The target is ribosome-binding factor A from Actinomycetota, a protein that helps the small ribosomal subunit mature. The sequence used may be one domain of it.

Target sequence: MRRVNESVRQVLAEALPELKDPRIGLVTVTGVQTTPDLRHATVYVSVLGSARKRKASLQGLTAAHGLLQSRLARELRMKRTPQLTFEYDPSVERGVRMTHLIDELAPDDE

Starting design, a 94-residue minibinder: NEEEEEEEEAKAVVKQLKSIQKNFKEEYKKLKKKNSKGLRKLRKRFVFHASFVLLLINQFLKKEKNEEFRKEVKKIRAKLKKQRKTIKEILAQQ

Modelled complex:
Amino acid sequence: MRRVNESVRQVLAEALPELKDPRIGLVTVTGVQTTPDLRHATVYVSVLGSARKRKASLQGLTAAHGLLQSRLARELRMKRTPQLTFEYDPSVERGVRMTHLIDELAPDDE
Amino acid sequence: NEEEEEEEEAKAVVKQLKSIQKNFKEEYKKLKKKNSKGLRKLRKRFVFHASFVLLLINQFLKKEKNEEFRKEVKKIRAKLKKQRKTIKEILAQQ
Repeated sequence: MRRVNESVRQVLAEALPELKDPRIGLVTVTGVQTTPDLRHATVYVSVLGSARKRKASLQGLTAAHGLLQSRLARELRMKRTPQLTFEYDPSVERGVRMTHLIDELAPDDE
Repeated sequence: NEEEEEEEEAKAVVKQLKSIQKNFKEEYKKLKKKNSKGLRKLRKRFVFHASFVLLLINQFLKKEKNEEFRKEVKKIRAKLKKQRKTIKEILAQQ
């Protein structure tokens, strides 16, 4: 699962700047959590700007999910292309922890 | 009007980046210390987070035309790059 999450993150991080939706502001993909059956993936994003621009950015990313899923299917050899949900990640702003990255970098002991 | 809204949004981003840089400076002071058993994971996280902020900064600088905002953000970028480099060097030694 860790390789799938990082592969999805990288494809999405490269795809996001290509999106033309003016609602999407200053965004970066900080992590991905994909379900084991590959049906769903939560995409964590950091956003700079006002709360209004953050909401608009998430709305624009959600509206682009089909285009993003097509990009994933083309670039990754996944058993199934997951449906994407986008969530705000405040951890970059705080400079502390990114819980979804803990699953990627090291086994979790608690 | 739109120009005032764009300037207010840019000011919010600059203020947010200043706060982020302050948080990174505090974490950096802890992670820079040599006697640091158990800090490797936190140092890796610091490098990861700094890299994401630097990506956002570069996006801002591509769009922003106001030279005062650009100057302030470039200063923040330089500080974050230096801090990330130092922590990367510590990680490479361990």

The site combines a largely nonpolar strand surface (Leu26 to Thr30, and Leu48), the Gly49–Ser50 loop and the helical stretch around Val92. The binder meets it with its first two helices. None of these binders has been made or tested, and all structures and binding effects are computed.

## Variant 1: positions 20 and 45

The binding prediction for Ile20 to Lys with Arg45 to Tyr is a large loss. Tyr45 lies against the target's Met98, removing the like-charge pairing of Arg45 with the target's Arg97. But position 20 moves from the target's Glu93 to its Leu48, an unpromising neighbour for lysine. The whole pose shifts, and the binder's Asn23 and Phe24 lose contacts, so neither replacement can be blamed alone.

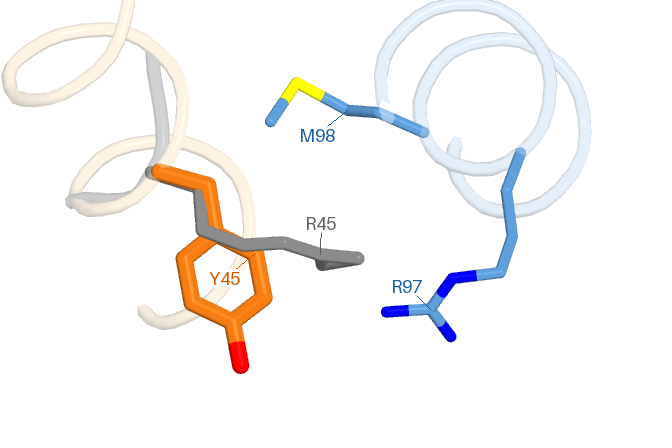
Arg45 to Tyr near the target's Arg97 and Met98, with the old binder laid onto the new pose (old side chain gray, new orange, target residues blue). These views use one predicted model apiece and draw its polar contacts as dashes; the description keeps to bonds found in a majority of the models.

## Variant 2: positions 9 and 24

The binder bearing Glu9 to Trp and Phe24 to Ile is predicted to engage the target far less tightly than the starting design. Glu9 hydrogen-bonds to both the backbone and side chain of the target's Ser50. Tryptophan gives up those bonds and rests against the target's Leu26 and Lys53, while Ile24 loses the contact phenylalanine makes with the target's Gly95. Both losses may count.

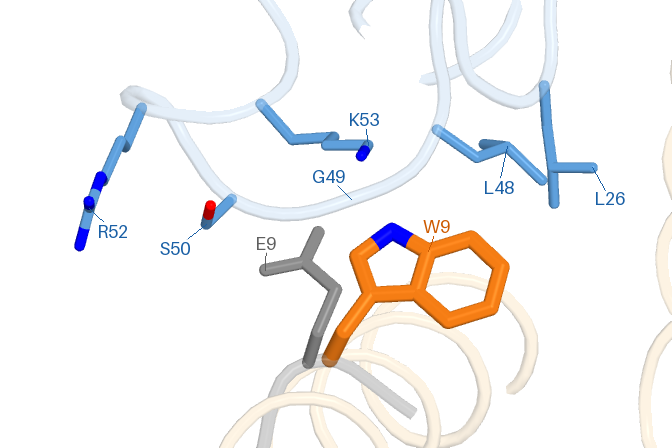
Glu9 to Trp, with the target's Leu26, Ser50 and Lys53.

## Variant 3: positions 13 and 60

The Val13 to Phe, Phe60 to Met variant is predicted to bind much worse. Both original residues touch the target's Leu26, and Val13 also meets its Leu48. A ring may be too bulky at position 13, but the variant has no reliable docking position from which to judge.

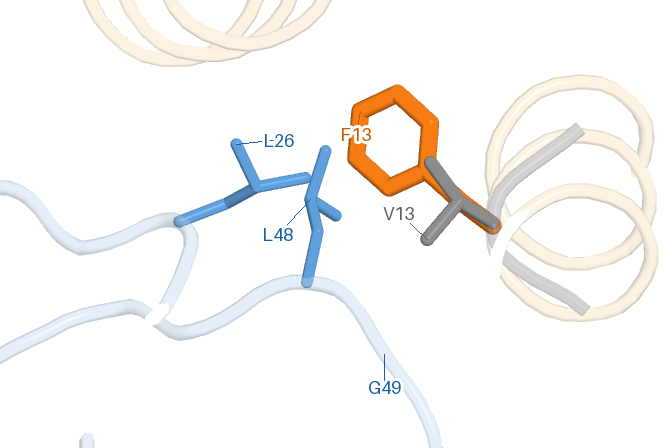
Val13 to Phe, laid onto the earlier design's pose, with the target's Leu26, Leu48 and Gly49.

## Variant 4: positions 52 and 56

For this binder, Phe52 to Trp with Leu56 to His is expected to hinder binding severely. Phe52 covers the target's Thr30 and Val92, and Leu56 sits among its Leu26, Val27, Thr28 and Leu48. Added bulk and polarity could disturb this central packing, although the complex is again too uncertain to read.

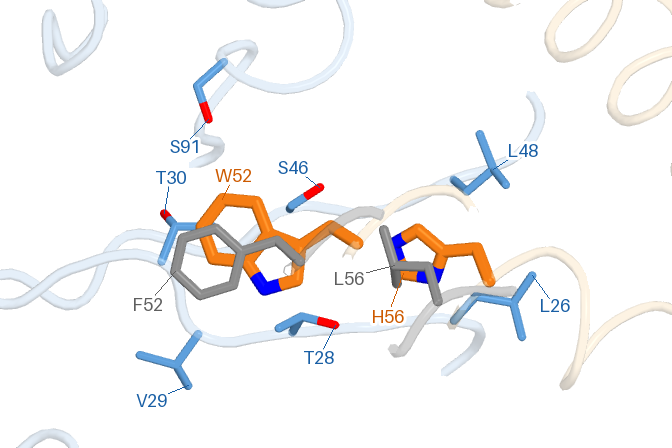
Leu56 to His and Phe52 to Trp, with the target's Leu26, Thr28, Thr30 and Leu48.

## Variant 5: positions 24 and 60

With Phe24 to Tyr and Phe60 to Glu, predicted binding is diminished. Tyr24 adds a hydrogen bond to the backbone of the target's Val92, but Glu60 only grazes the target's Leu26, where phenylalanine packs. A carboxylate makes poor cover for leucine, and I suspect that outweighs the new bond.

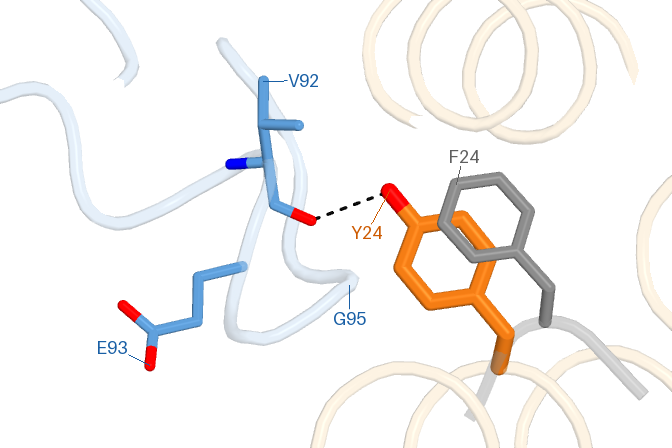
Phe24 to Tyr, with the target's Val92, Glu93 and Gly95.

## Variant 6: positions 12 and 63

Relative to the starting design, Ala12 to Ile with Lys63 to Arg strengthens the predicted association. Alanine has no steady contact, whereas isoleucine reaches the target's Gly49 and Ser50. Lys63 only brushes the target's Gly25; arginine hydrogen-bonds to that backbone and lies along Gly25 and Leu26. Both plausibly help by extending the interface. This becomes the best design so far, and both replacements carry forward.

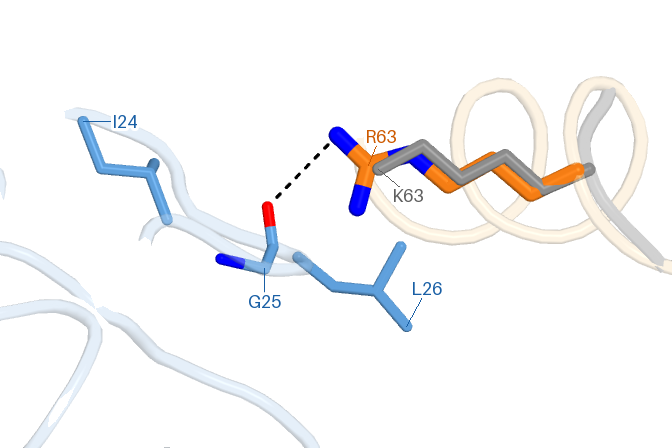
Lys63 to Arg, with the target's Ile24, Gly25 and Leu26.

## Variant 7: positions 16 and 41

The predicted effect of Gln16 to Leu with Lys41 to Arg is essentially no change. Leu16 keeps the packing against the target's Leu48 and Gly49 but loses glutamine's hydrogen bonds to Gly49 and Glu93. Position 41 trades contact with the target's Asp108 for salt bridges to its Asp103 and Glu110. The effects may cancel, and neither replacement is kept.

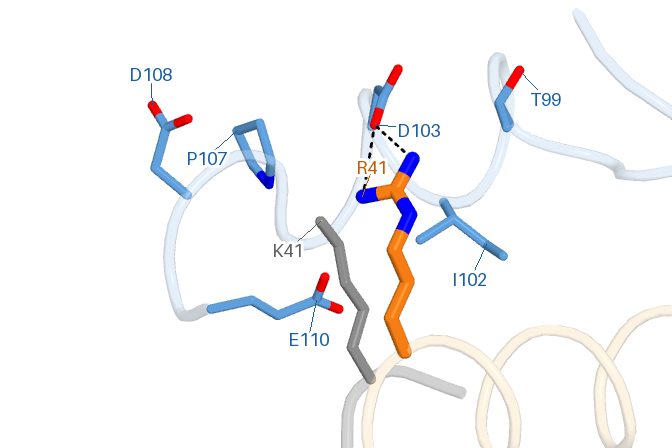
Lys41 to Arg, with the target's Asp103, Asp108 and Glu110.

## Variant 8: positions 41 and 63

The binder bearing Lys41 to Gln and Arg63 to Tyr is modelled as engaging the target less tightly than the best design so far. Neither new residue holds a steady contact, so the target's Asp108, Gly25 and Leu26 all lose partners. This fits a useful role for Arg63 without isolating it.

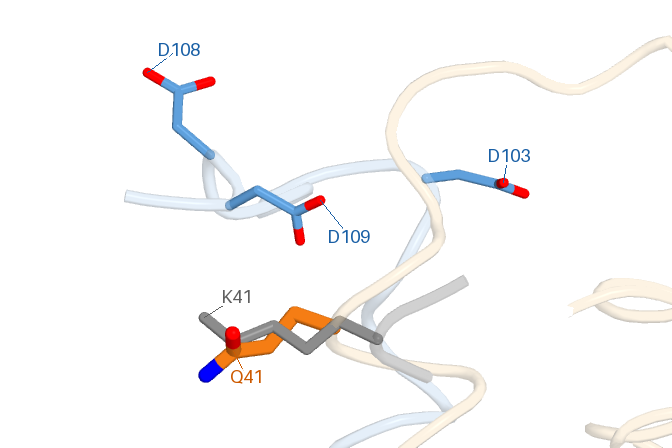
Lys41 to Gln, with the target's Asp103, Asp108 and Asp109.

## Variant 9: positions 9 and 48

The Glu9 to Lys, Phe48 to His variant is predicted to bind much worse. Lys9 loses the hydrogen bonds to the target's Ser50 and puts positive charge where glutamate lies beside the target's Lys53. His48 makes no steady contact, but Phe48 only skims the target's Thr30, so position 9 is the likelier cause.

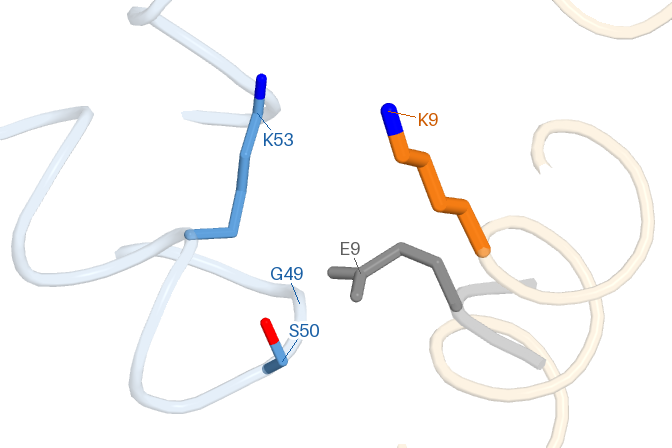
Glu9 to Lys, with the target's Gly49, Ser50 and Lys53.

## Variant 10: positions 9 and 60

Together, Glu9 to Asp and Phe60 to Leu are expected to hinder binding greatly. Leu60 still touches the target's Leu26, though with a smaller side chain. Asp9 forms a salt bridge with the target's Arg52 but, one carbon shorter than glutamate, no longer bonds to Ser50. Keeping the charge does not appear to be enough.

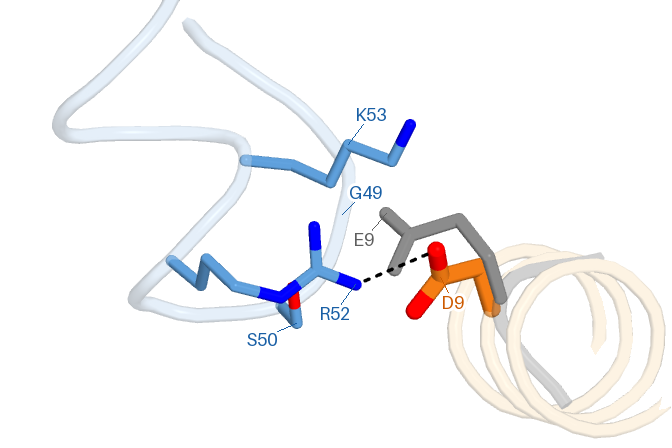
Glu9 to Asp, with the target's Ser50, Arg52 and Lys53.

## Variant 11: positions 27 and 52

With Glu27 to Asn and Phe52 to Leu, predicted binding is enhanced. Leu52 keeps the target's Thr30 and Val92 but releases Thr28, while position 27 moves from the target's Val96 to Met98. The pose shifts: the binder's Lys30 and Leu31 now meet the target's Ile102, and Lys30 forms a salt bridge with its Asp103. This broader grip may explain the gain, though a shift giving Lys30 the same neighbours does not rescue variant 1. Both replacements join the best design so far.

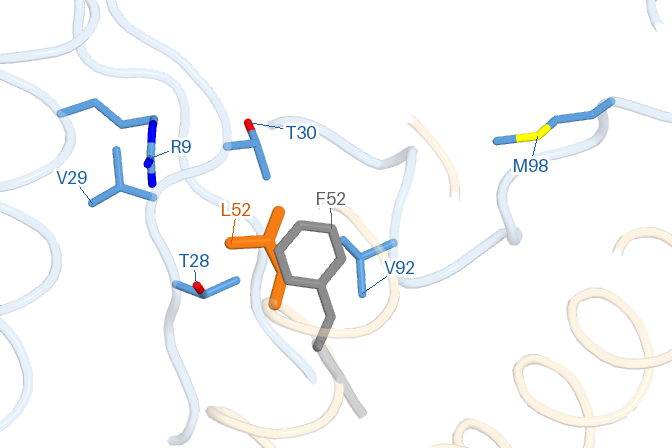
Phe52 to Leu, with the target's Thr28, Thr30 and Val92.

## Variant 12: positions 20 and 30

Relative to the new best design, Ile20 to Phe with Lys30 to Leu weakens the predicted association. Phe20 adds the target's Leu48 to isoleucine's partners, Val92 and Glu93. Leu30 touches the target's Thr99 and Ile102 but cannot make the salt bridge to Asp103. Either that loss or crowding by the ring could be responsible.

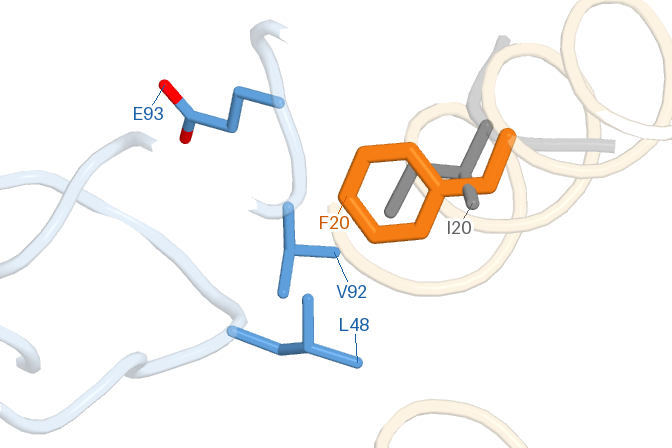
Ile20 to Phe, with the target's Leu48, Val92 and Glu93.

## Variant 13: positions 26 and 45

The binding prediction for Glu26 to Asp with Arg45 to Gly is about unchanged. Position 26 goes from no steady contact to brushing the target's Thr99, and glycine gives up most of arginine's contact with the target's Met98. The Arg45 side chain therefore seems to contribute little in this pose. Neither replacement is kept.

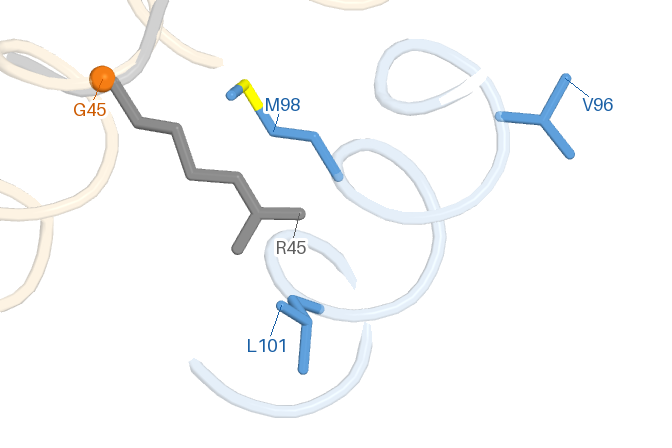
Arg45 to Gly, with the target's Val96, Met98 and Leu101.

## Variant 14: positions 39 and 56

The binder bearing Leu39 to Met and Leu56 to Tyr is predicted to engage the target far less tightly than the best design so far. Met39 keeps the same partners, the target's Ile102 and Ala106. Tyr56 retains leucine's contacts and adds hydrogen bonds to the target's Ser46 and Val47, yet the binder's Gln16, Ile20 and Phe48 each lose a contact. The larger ring may wedge the surfaces apart.

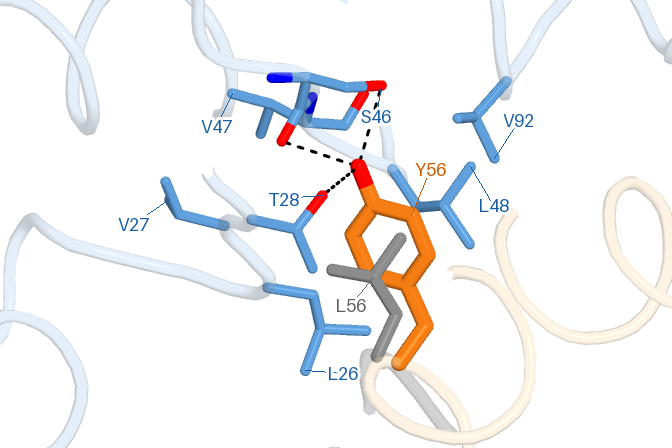
Leu56 to Tyr, with the target's Leu26, Ser46, Val47 and Leu48.

## Variant 15: positions 48 and 52

The Phe48 to Ile, Leu52 to Thr variant is predicted to bind worse. Ile48 loses the ring's contact with the target's Arg9, and Thr52 keeps the target's Val92 but no longer reaches Thr30. The two smaller side chains probably leave this patch underfilled.

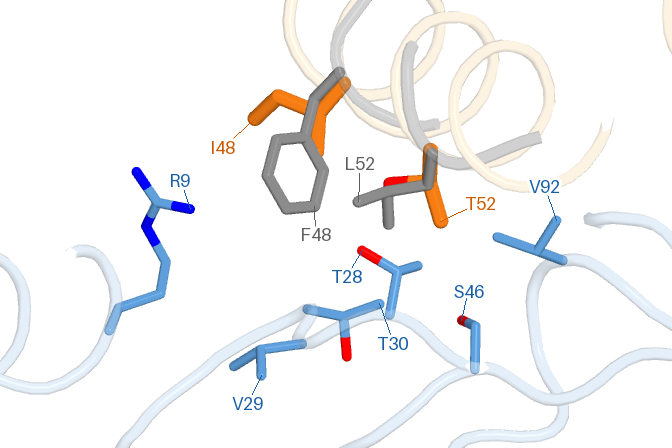
Leu52 to Thr and Phe48 to Ile, with the target's Arg9, Thr30 and Val92.

## Variant 16: positions 9 and 52

For this binder, Glu9 to Asp with Leu52 to Lys is expected to hinder binding. Asp9 forms salt bridges with the target's Arg52 and Lys53 but again forfeits the Ser50 hydrogen bonds. Lys52 bonds to the backbone of the target's Val29, but leaves Val92 and brings positive charge close to the target's Arg9. Either trade could be costly.

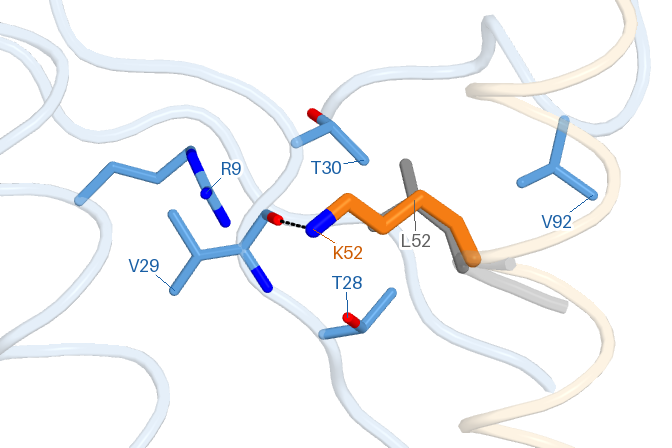
Leu52 to Lys, with the target's Arg9, Val29, Thr30 and Val92.

## Variant 17: positions 35 and 55

With Asn35 to Lys and Leu55 to Asp, predicted binding is enhanced. Position 35, in a binder loop, has no steady target contact before or after. Leu55 grazes the target's Thr28, and aspartate only grazes Val27 and Thr28. The contacts do not explain the gain. Both replacements are kept.

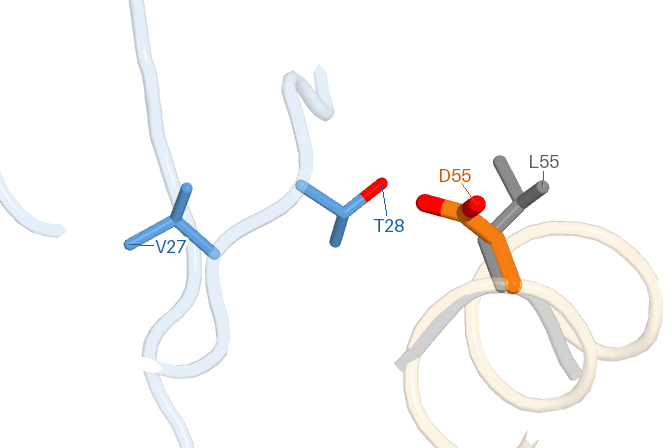
Leu55 to Asp, with the target's Val27 and Thr28.

## What the target wants

Variant 17 is the best design overall, with a confidently modelled interface and predicted binding far better than at the start. It carries Ala12 to Ile, Glu27 to Asn, Asn35 to Lys, Phe52 to Leu, Leu55 to Asp and Lys63 to Arg.

Final design: NEEEEEEEEAKIVVKQLKSIQKNFKENYKKLKKKKSKGLRKLRKRFVFHASLVLDLINQFLKREKNEEFRKEVKKIRAKLKKQRKTIKEILAQQ

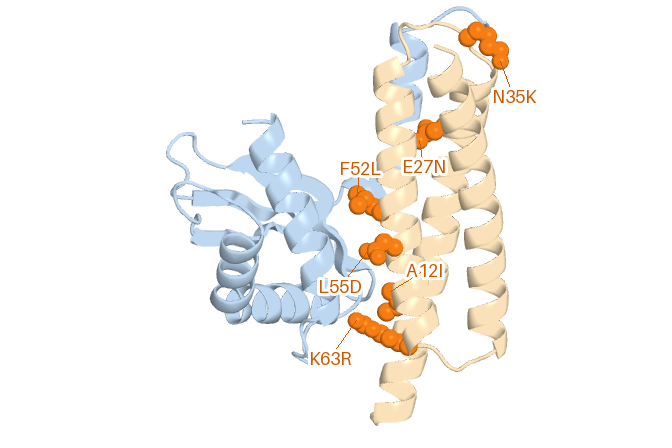
The final complex, with the target pale blue, the binder pale orange and side chains that differ from the start as orange spheres.

Because replacements come in pairs, preferences at single positions are inferences. The predictions favor a closely fitted nonpolar centre, with the binder's Val13, Leu17, Leu56 and Phe60 over the target's Leu26 and Leu48. Beside it, they favor Ile20 on the target's Val92, and Phe48 and Leu52 over its Thr30.

At the edges, they favor side chains long enough to reach their partners: Glu9 bonding to the target's Ser50, Ile12 against the same loop, and Arg63 bonding to the target's Gly25 backbone. Toward the target's C-terminus, the favored pose sets the binder's Leu31, Leu39 and Leu42 against Ile102, and its Lys30 and Lys34 against Asp103.

The predictions argue against rings at binder positions 13, 20 and 56, a bulky, small or charged residue in place of Leu52, and the substitutes tried for Glu9 and Phe60. They give no reason to add a hydrogen bond or salt bridge at the expense of the packing and bonds already in place.